# Designing a minibinder against a phage tail protein

The site on this phage tail protein posed a problem of mixed chemistry. It offered strand backbone for hydrogen bonding, nonpolar side chains to cover, and charged groups that water already solvated well. A binder had to repay the cost of displacing that water across strands, loops and helices alike.

The target sequence was: MANITFNVALGRVASLAALPAANDALIAVPIETTGIVADSVMRDYDDLAALLAGASNEQTTMGRKTLTGVTVTVDDTNDRVAVDAADITWTAATGNAISAIVICYDPDTTGGTDADLIPLTKHDFAITPDSSDVTATVADFFRATSAA

The starting minibinder, 94 residues long, was: GQTLTLLPVEVEVDVEYDEEAAQDPDGYGYRFNIRNLNLGHVERLTFKQIEDIARQYGQPKLLREARRLARRRASEKEMRLILLRIRGEPARPR

The structures and outcomes described here are all computed predictions, and none was tested experimentally.

In the starting model, the binder's first two strands paired with target backbone between Asp133 and Ala147, while other parts of the binder lay against the target's N-terminal region. Each design made one replacement in the incumbent, meaning the best binder up to that point. The replaced residue always belonged to the binder.

## 1. Val11 to Leu

Val11, in the second strand, rested against target Phe142 and Ala144 and paired its backbone with Arg143 and Thr145. In the computational screen, Val11 to Leu was predicted to leave binding about the same.

Leucine kept all these contacts, suggesting that its extra carbon fitted but added little. Valine stayed.

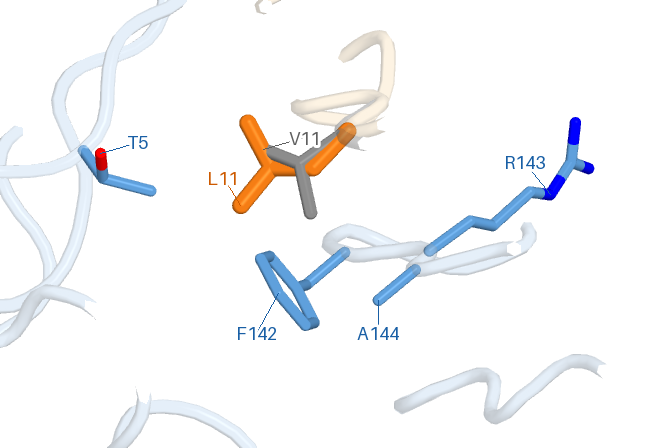
Val11 to Leu, with the old side chain in gray, the new one in orange, and target Phe142, Arg143 and Ala144 in blue. The close-ups each come from a single predicted structure, whose polar contacts are dashed; some don't hold up in repeat predictions, and the text doesn't count them.

## 2. Arg80 to Ile

Arg80, in the fourth helix, hydrogen-bonded to target Ser146 and the backbone of Ala147. Arg80 to Ile was flagged as probably indistinguishable from the incumbent.

Isoleucine gave up those bonds and leaned on Ser146, while binder Lys77 gained a salt bridge to target Asp79. The changes may have offset one another, and arginine was retained.

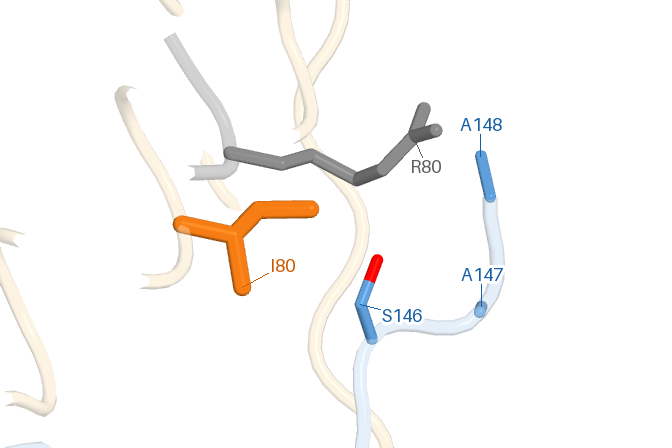
Arg80 to Ile beside target Ser146, Ala147 and Ala148.

## 3. Leu6 to Thr

Leu6, in the loop between the first two strands, nestled among target Ile101, His123, Ala136 and Phe141, its backbone bonded to Thr137. The predicted effect of Leu6 to Thr was to weaken binding.

The complex could not be modelled reliably, so the new contacts were unknown. A shorter, more polar side chain plausibly filled this largely nonpolar pocket poorly. Leucine stayed.

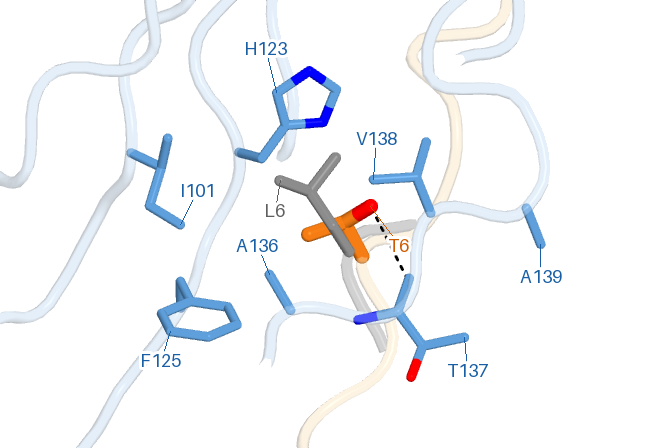
Leu6 to Thr with target Ile101, His123, Phe125 and Ala136.

## 4. His41 to Tyr

His41, in the fourth strand, lay against target Arg43. By the computation, His41 to Tyr likely left complex formation unaffected.

Tyrosine only grazed target Asn7, Leu10 and Arg43, so the larger ring apparently found little to cover. It was not adopted.

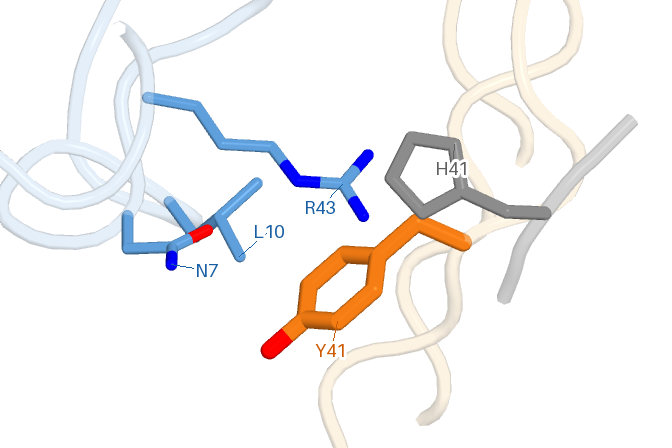
His41 to Tyr near target Asn7, Leu10 and Arg43.

## 5. Leu4 to Phe

Leu4, in the first strand, touched target Phe125 and Ile127 and made backbone bonds to Thr135 and Thr137. For Leu4 to Phe, the computed result was essentially unaltered binding.

Phenylalanine preserved these interactions, although binder Arg87 lost contacts with target Gly11 and Ser15. Either hydrophobic side chain seemed adequate, and leucine remained.

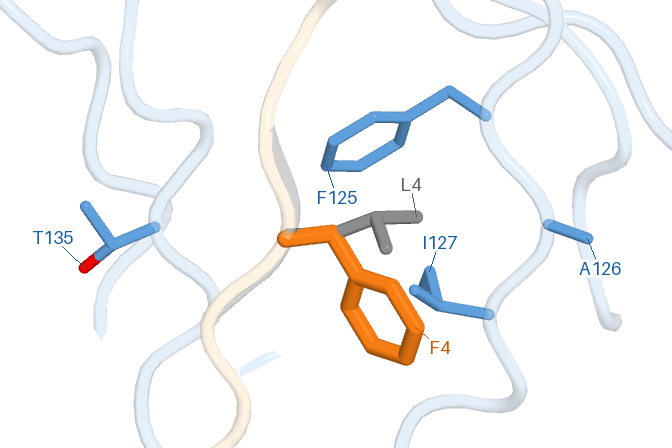
Leu4 to Phe alongside target Phe125, Ile127 and Thr135.

## 6. Asp14 to Tyr

Asp14, in the second strand, contacted Ala147 near the target's C-terminus. The screen predicted no appreciable change in binding for Asp14 to Tyr.

Tyrosine met the same alanine, which probably offered too little surface to reward an aromatic ring. The incumbent stood.

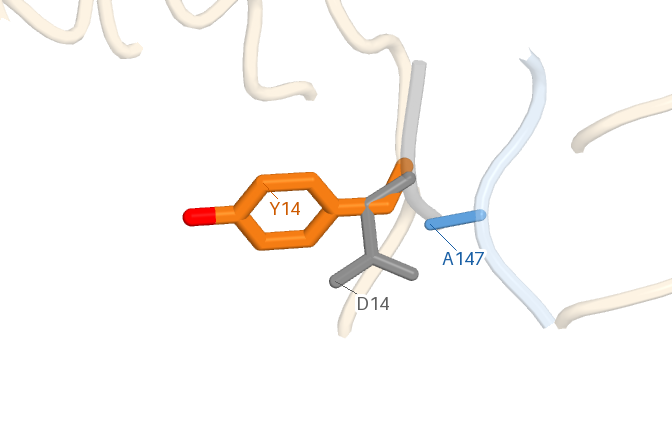
Asp14 to Tyr next to target Ala147.

## 7. Leu6 to Pro

Leu6 occupied the pocket lined by target Ile101, His123, Ala136 and Phe141 and shared a backbone bond with Thr137. Leu6 to Pro was flagged in the predictions as probably looser than the incumbent.

No dependable bound structure emerged. Proline lacks an amide hydrogen, restricts the backbone and has less reach than leucine, so it may have disturbed both strand pairing and pocket filling. The replacement was dropped.

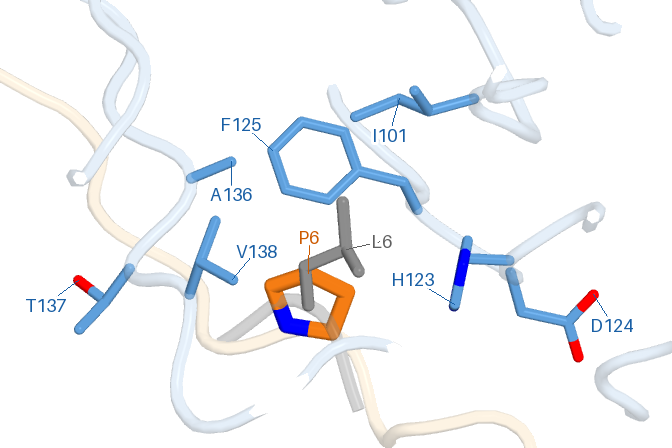
Leu6 to Pro with target Ile101, His123, Ala136 and Thr137.

## 8. Leu39 to Asp

Leu39, in a binder loop, touched target Ala2 and Ile4. What Leu39 to Asp did to predicted binding was strengthen it greatly.

Aspartate kept the Ala2 contact, lost Ile4 and formed a salt bridge with target Arg43. The backbones of binder Leu7 and Pro8 also gained hydrogen bonds to target Asn3, but those had appeared in design 1 without benefit. The salt bridge was therefore the likelier cause, apparently outweighing repulsion from the target's own Asp39 nearby. This design became the incumbent.

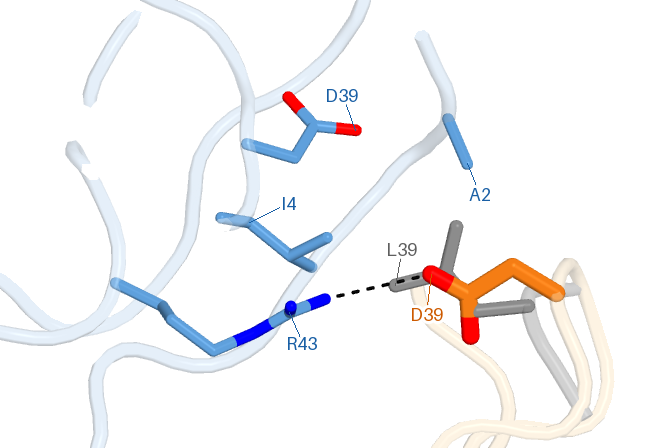
Binder Leu39 to Asp among target Ala2, Ile4, Asp39 and Arg43.

## 9. Arg87 to Asn

In the new incumbent, Arg87 of the fourth helix only brushed target Ser15, Ala18 and Val74. Arg87 to Asn likely left modelled complex formation as it was.

Asparagine settled against target Ala14, while binder Pro8 lost contact with target Arg43. Exchanging one polar side chain for another seemed to offer no net gain, and the replacement was not kept.

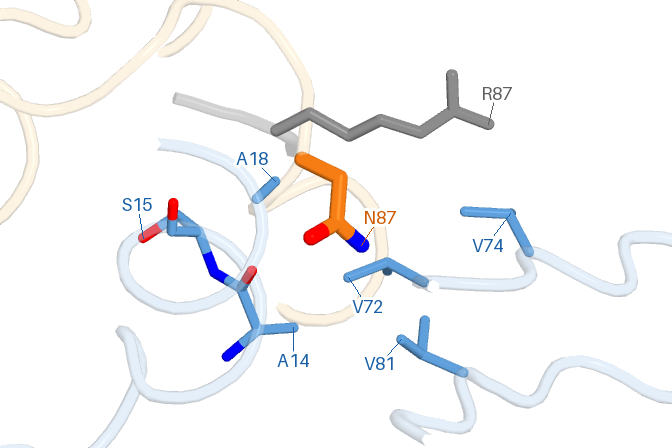
Arg87 to Asn near target Ala14, Ser15, Ala18 and Val74.

## 10. Arg87 to Val

This design began from the same Arg87, at the fringe of target Ser15, Ala18 and Val74. Tighter binding to the target was computed for Arg87 to Val.

Valine sat against target Gly11, and binder Val13 gained contact with target Ser146. Other contacts disappeared, including a salt bridge from binder Arg85 to target Asp76. Glycine leaves its backbone exposed, and a compact nonpolar group may have suited that surface better than arginine or asparagine, though the wider shifts made the cause uncertain. Val87 was carried forward with Asp39.

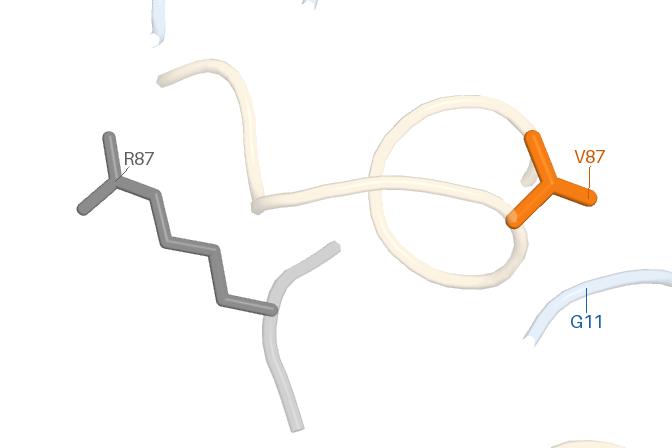
Arg87 to Val beside target Gly11, with the old binder superimposed on the new pose.

## 11. Tyr57 to Asn

Tyr57, in the second helix, lay against target Arg12 and hydrogen-bonded to the backbone of target Val8. In the screen, Tyr57 to Asn was predicted to strengthen binding by a large margin.

Asparagine hydrogen-bonded to target Arg12 and the backbone of Gly11 while fitting against Arg12 and Ser15. Binder Gln56 also reached Arg12. A short amide can both donate and accept hydrogen bonds, and it probably matched this polar patch more closely than the bulky ring had. Asn57 joined the incumbent.

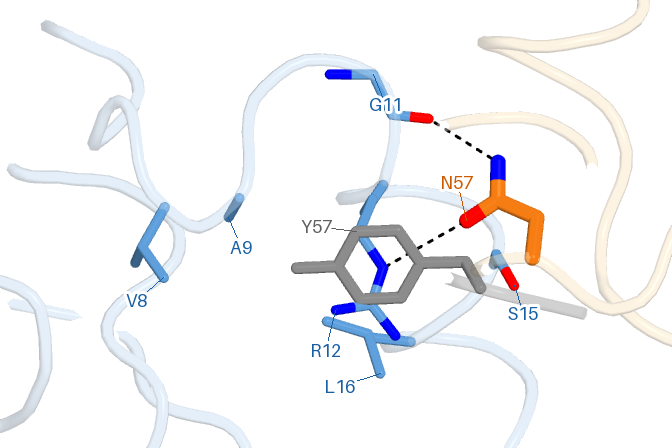
Tyr57 to Asn with target Val8, Gly11, Arg12 and Ser15.

## 12. Ile86 to Gln

Ile86, in the fourth helix, made only glancing contact with target Gly11. The prediction flagged Ile86 to Gln as probably looser than the incumbent.

Glutamine skimmed Gly11 and Ser15, which did little to explain the result. Elsewhere, binder Leu81 lost contact with target Asp79, and binder Pro90 with target Val72, so isoleucine may have helped position the helix. It was retained.

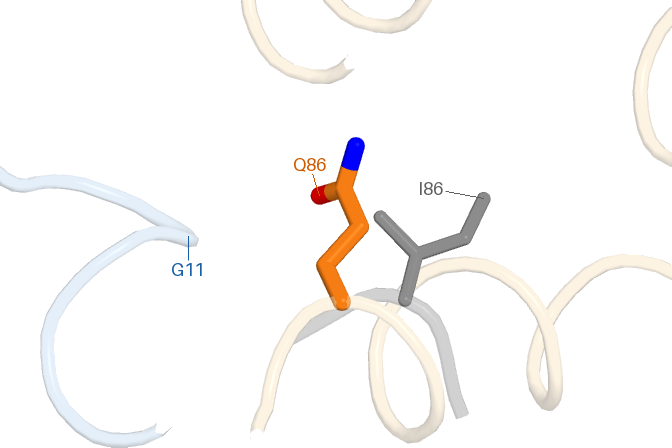
Ile86 to Gln near target Gly11.

## 13. His41 to Gln

His41 still rested on target Arg43, now also the partner of binder Asp39. The expected effect of His41 to Gln was to leave binding much as it was.

Glutamine scarcely reached Arg43, and binder Glu43 lost a hydrogen bond to target Asn7. Together with the tyrosine result, this suggested a tolerant position. Histidine stayed.

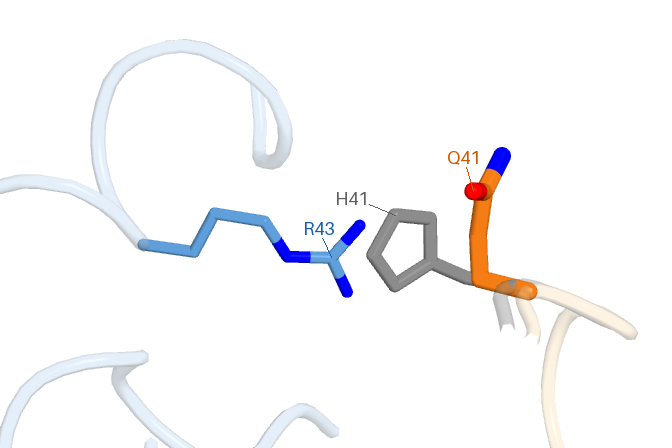
His41 to Gln beside target Arg43.

## 14. Glu12 to Lys

Glu12, in the second strand, touched target Ala147. In the model, Glu12 to Lys likely made no real difference to complex formation.

Lysine touched the same residue. Neither side chain formed a salt bridge with the target, which may explain why reversing the charge mattered so little. Glutamate was kept.

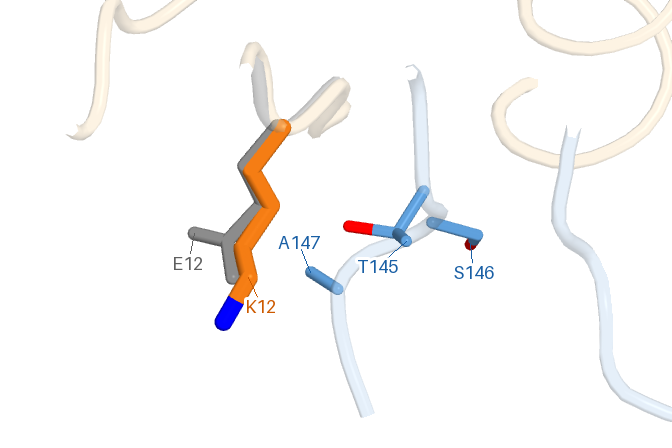
Glu12 to Lys alongside target Thr145, Ser146 and Ala147.

## 15. Asp14 to Glu

Asp14 continued to lie against target Ala147. Computed binding for Asp14 to Glu was about the same as the incumbent's.

The longer acid kept that contact and added none. As with tyrosine, side-chain identity seemed unimportant at this edge of the interface, and aspartate remained.

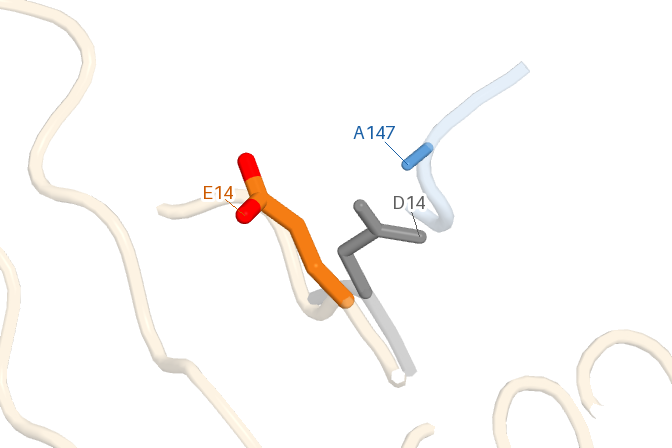
Asp14 to Glu next to target Ala147.

## 16. Leu6 to Ile

Leu6 still contacted target Ile101, His123, Ala136 and Phe141, with its backbone bonded to Thr137. The screen predicted that Leu6 to Ile would leave binding essentially unchanged.

Isoleucine traded Phe141 for target Phe125 and Val138, kept the other contacts and added a backbone bond to Ala139. Since isoleucine branches at the same carbon as threonine, the earlier loss with threonine probably reflected size or polarity more than branching. Leucine was retained.

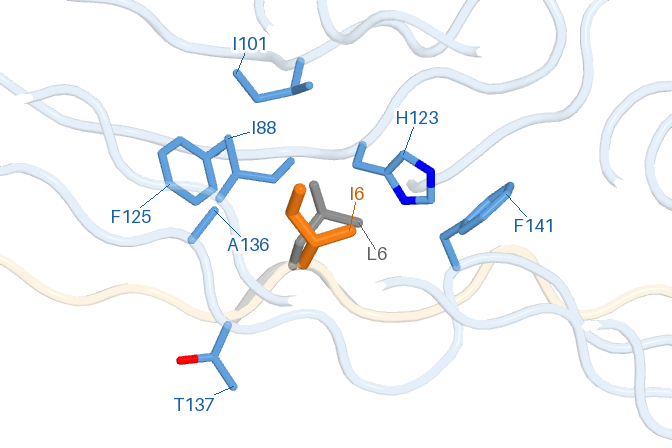
Leu6 to Ile among target Ile101, His123, Phe125, Ala136 and Phe141.

## The resulting binder

The best overall was design 11, which combined Leu39 to Asp, Arg87 to Val and Tyr57 to Asn. It was predicted to bind far better than the starting binder, and its interface was modelled with confidence.

Its sequence was: GQTLTLLPVEVEVDVEYDEEAAQDPDGYGYRFNIRNLNDGHVERLTFKQIEDIARQNGQPKLLREARRLARRRASEKEMRLILLRIVGEPARPR

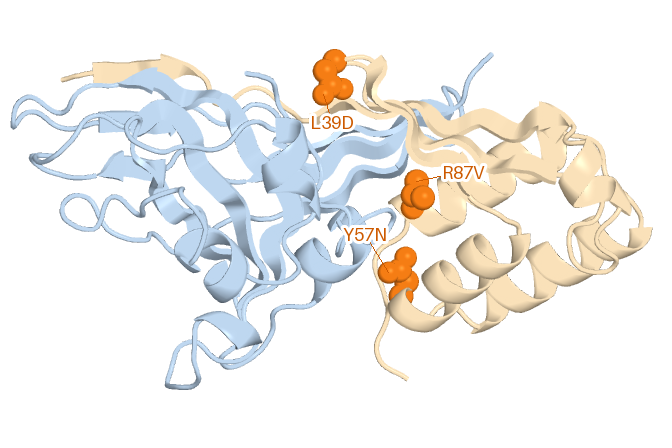
The whole final complex, with the target in pale blue, the binder in pale orange and the side chains that differ from the start as orange spheres.

## What the predictions favored

The modelled interface rested on backbone pairing between binder residues 2 to 13 and the target's C-terminal strands, with nonpolar side chains at binder positions 4, 6, 9 and 11. Position 6 favored a sizeable aliphatic residue, leucine or isoleucine. Positions 4 and 11 accepted larger hydrophobic groups without benefit, and position 9 was not varied.

The predicted gains came away from these strands. They favored an acid at binder position 39 within reach of target Arg43, a short amide at 57 facing target Gly11 and Arg12, and a compact nonpolar residue at 87 against target Gly11. Binder positions 12, 14, 41 and 80 were indifferent to the replacements tried, and adding aromatic bulk brought no advantage. The predictions argued against threonine or proline at position 6, and against glutamine at 86, even though the isoleucine there hardly met the target.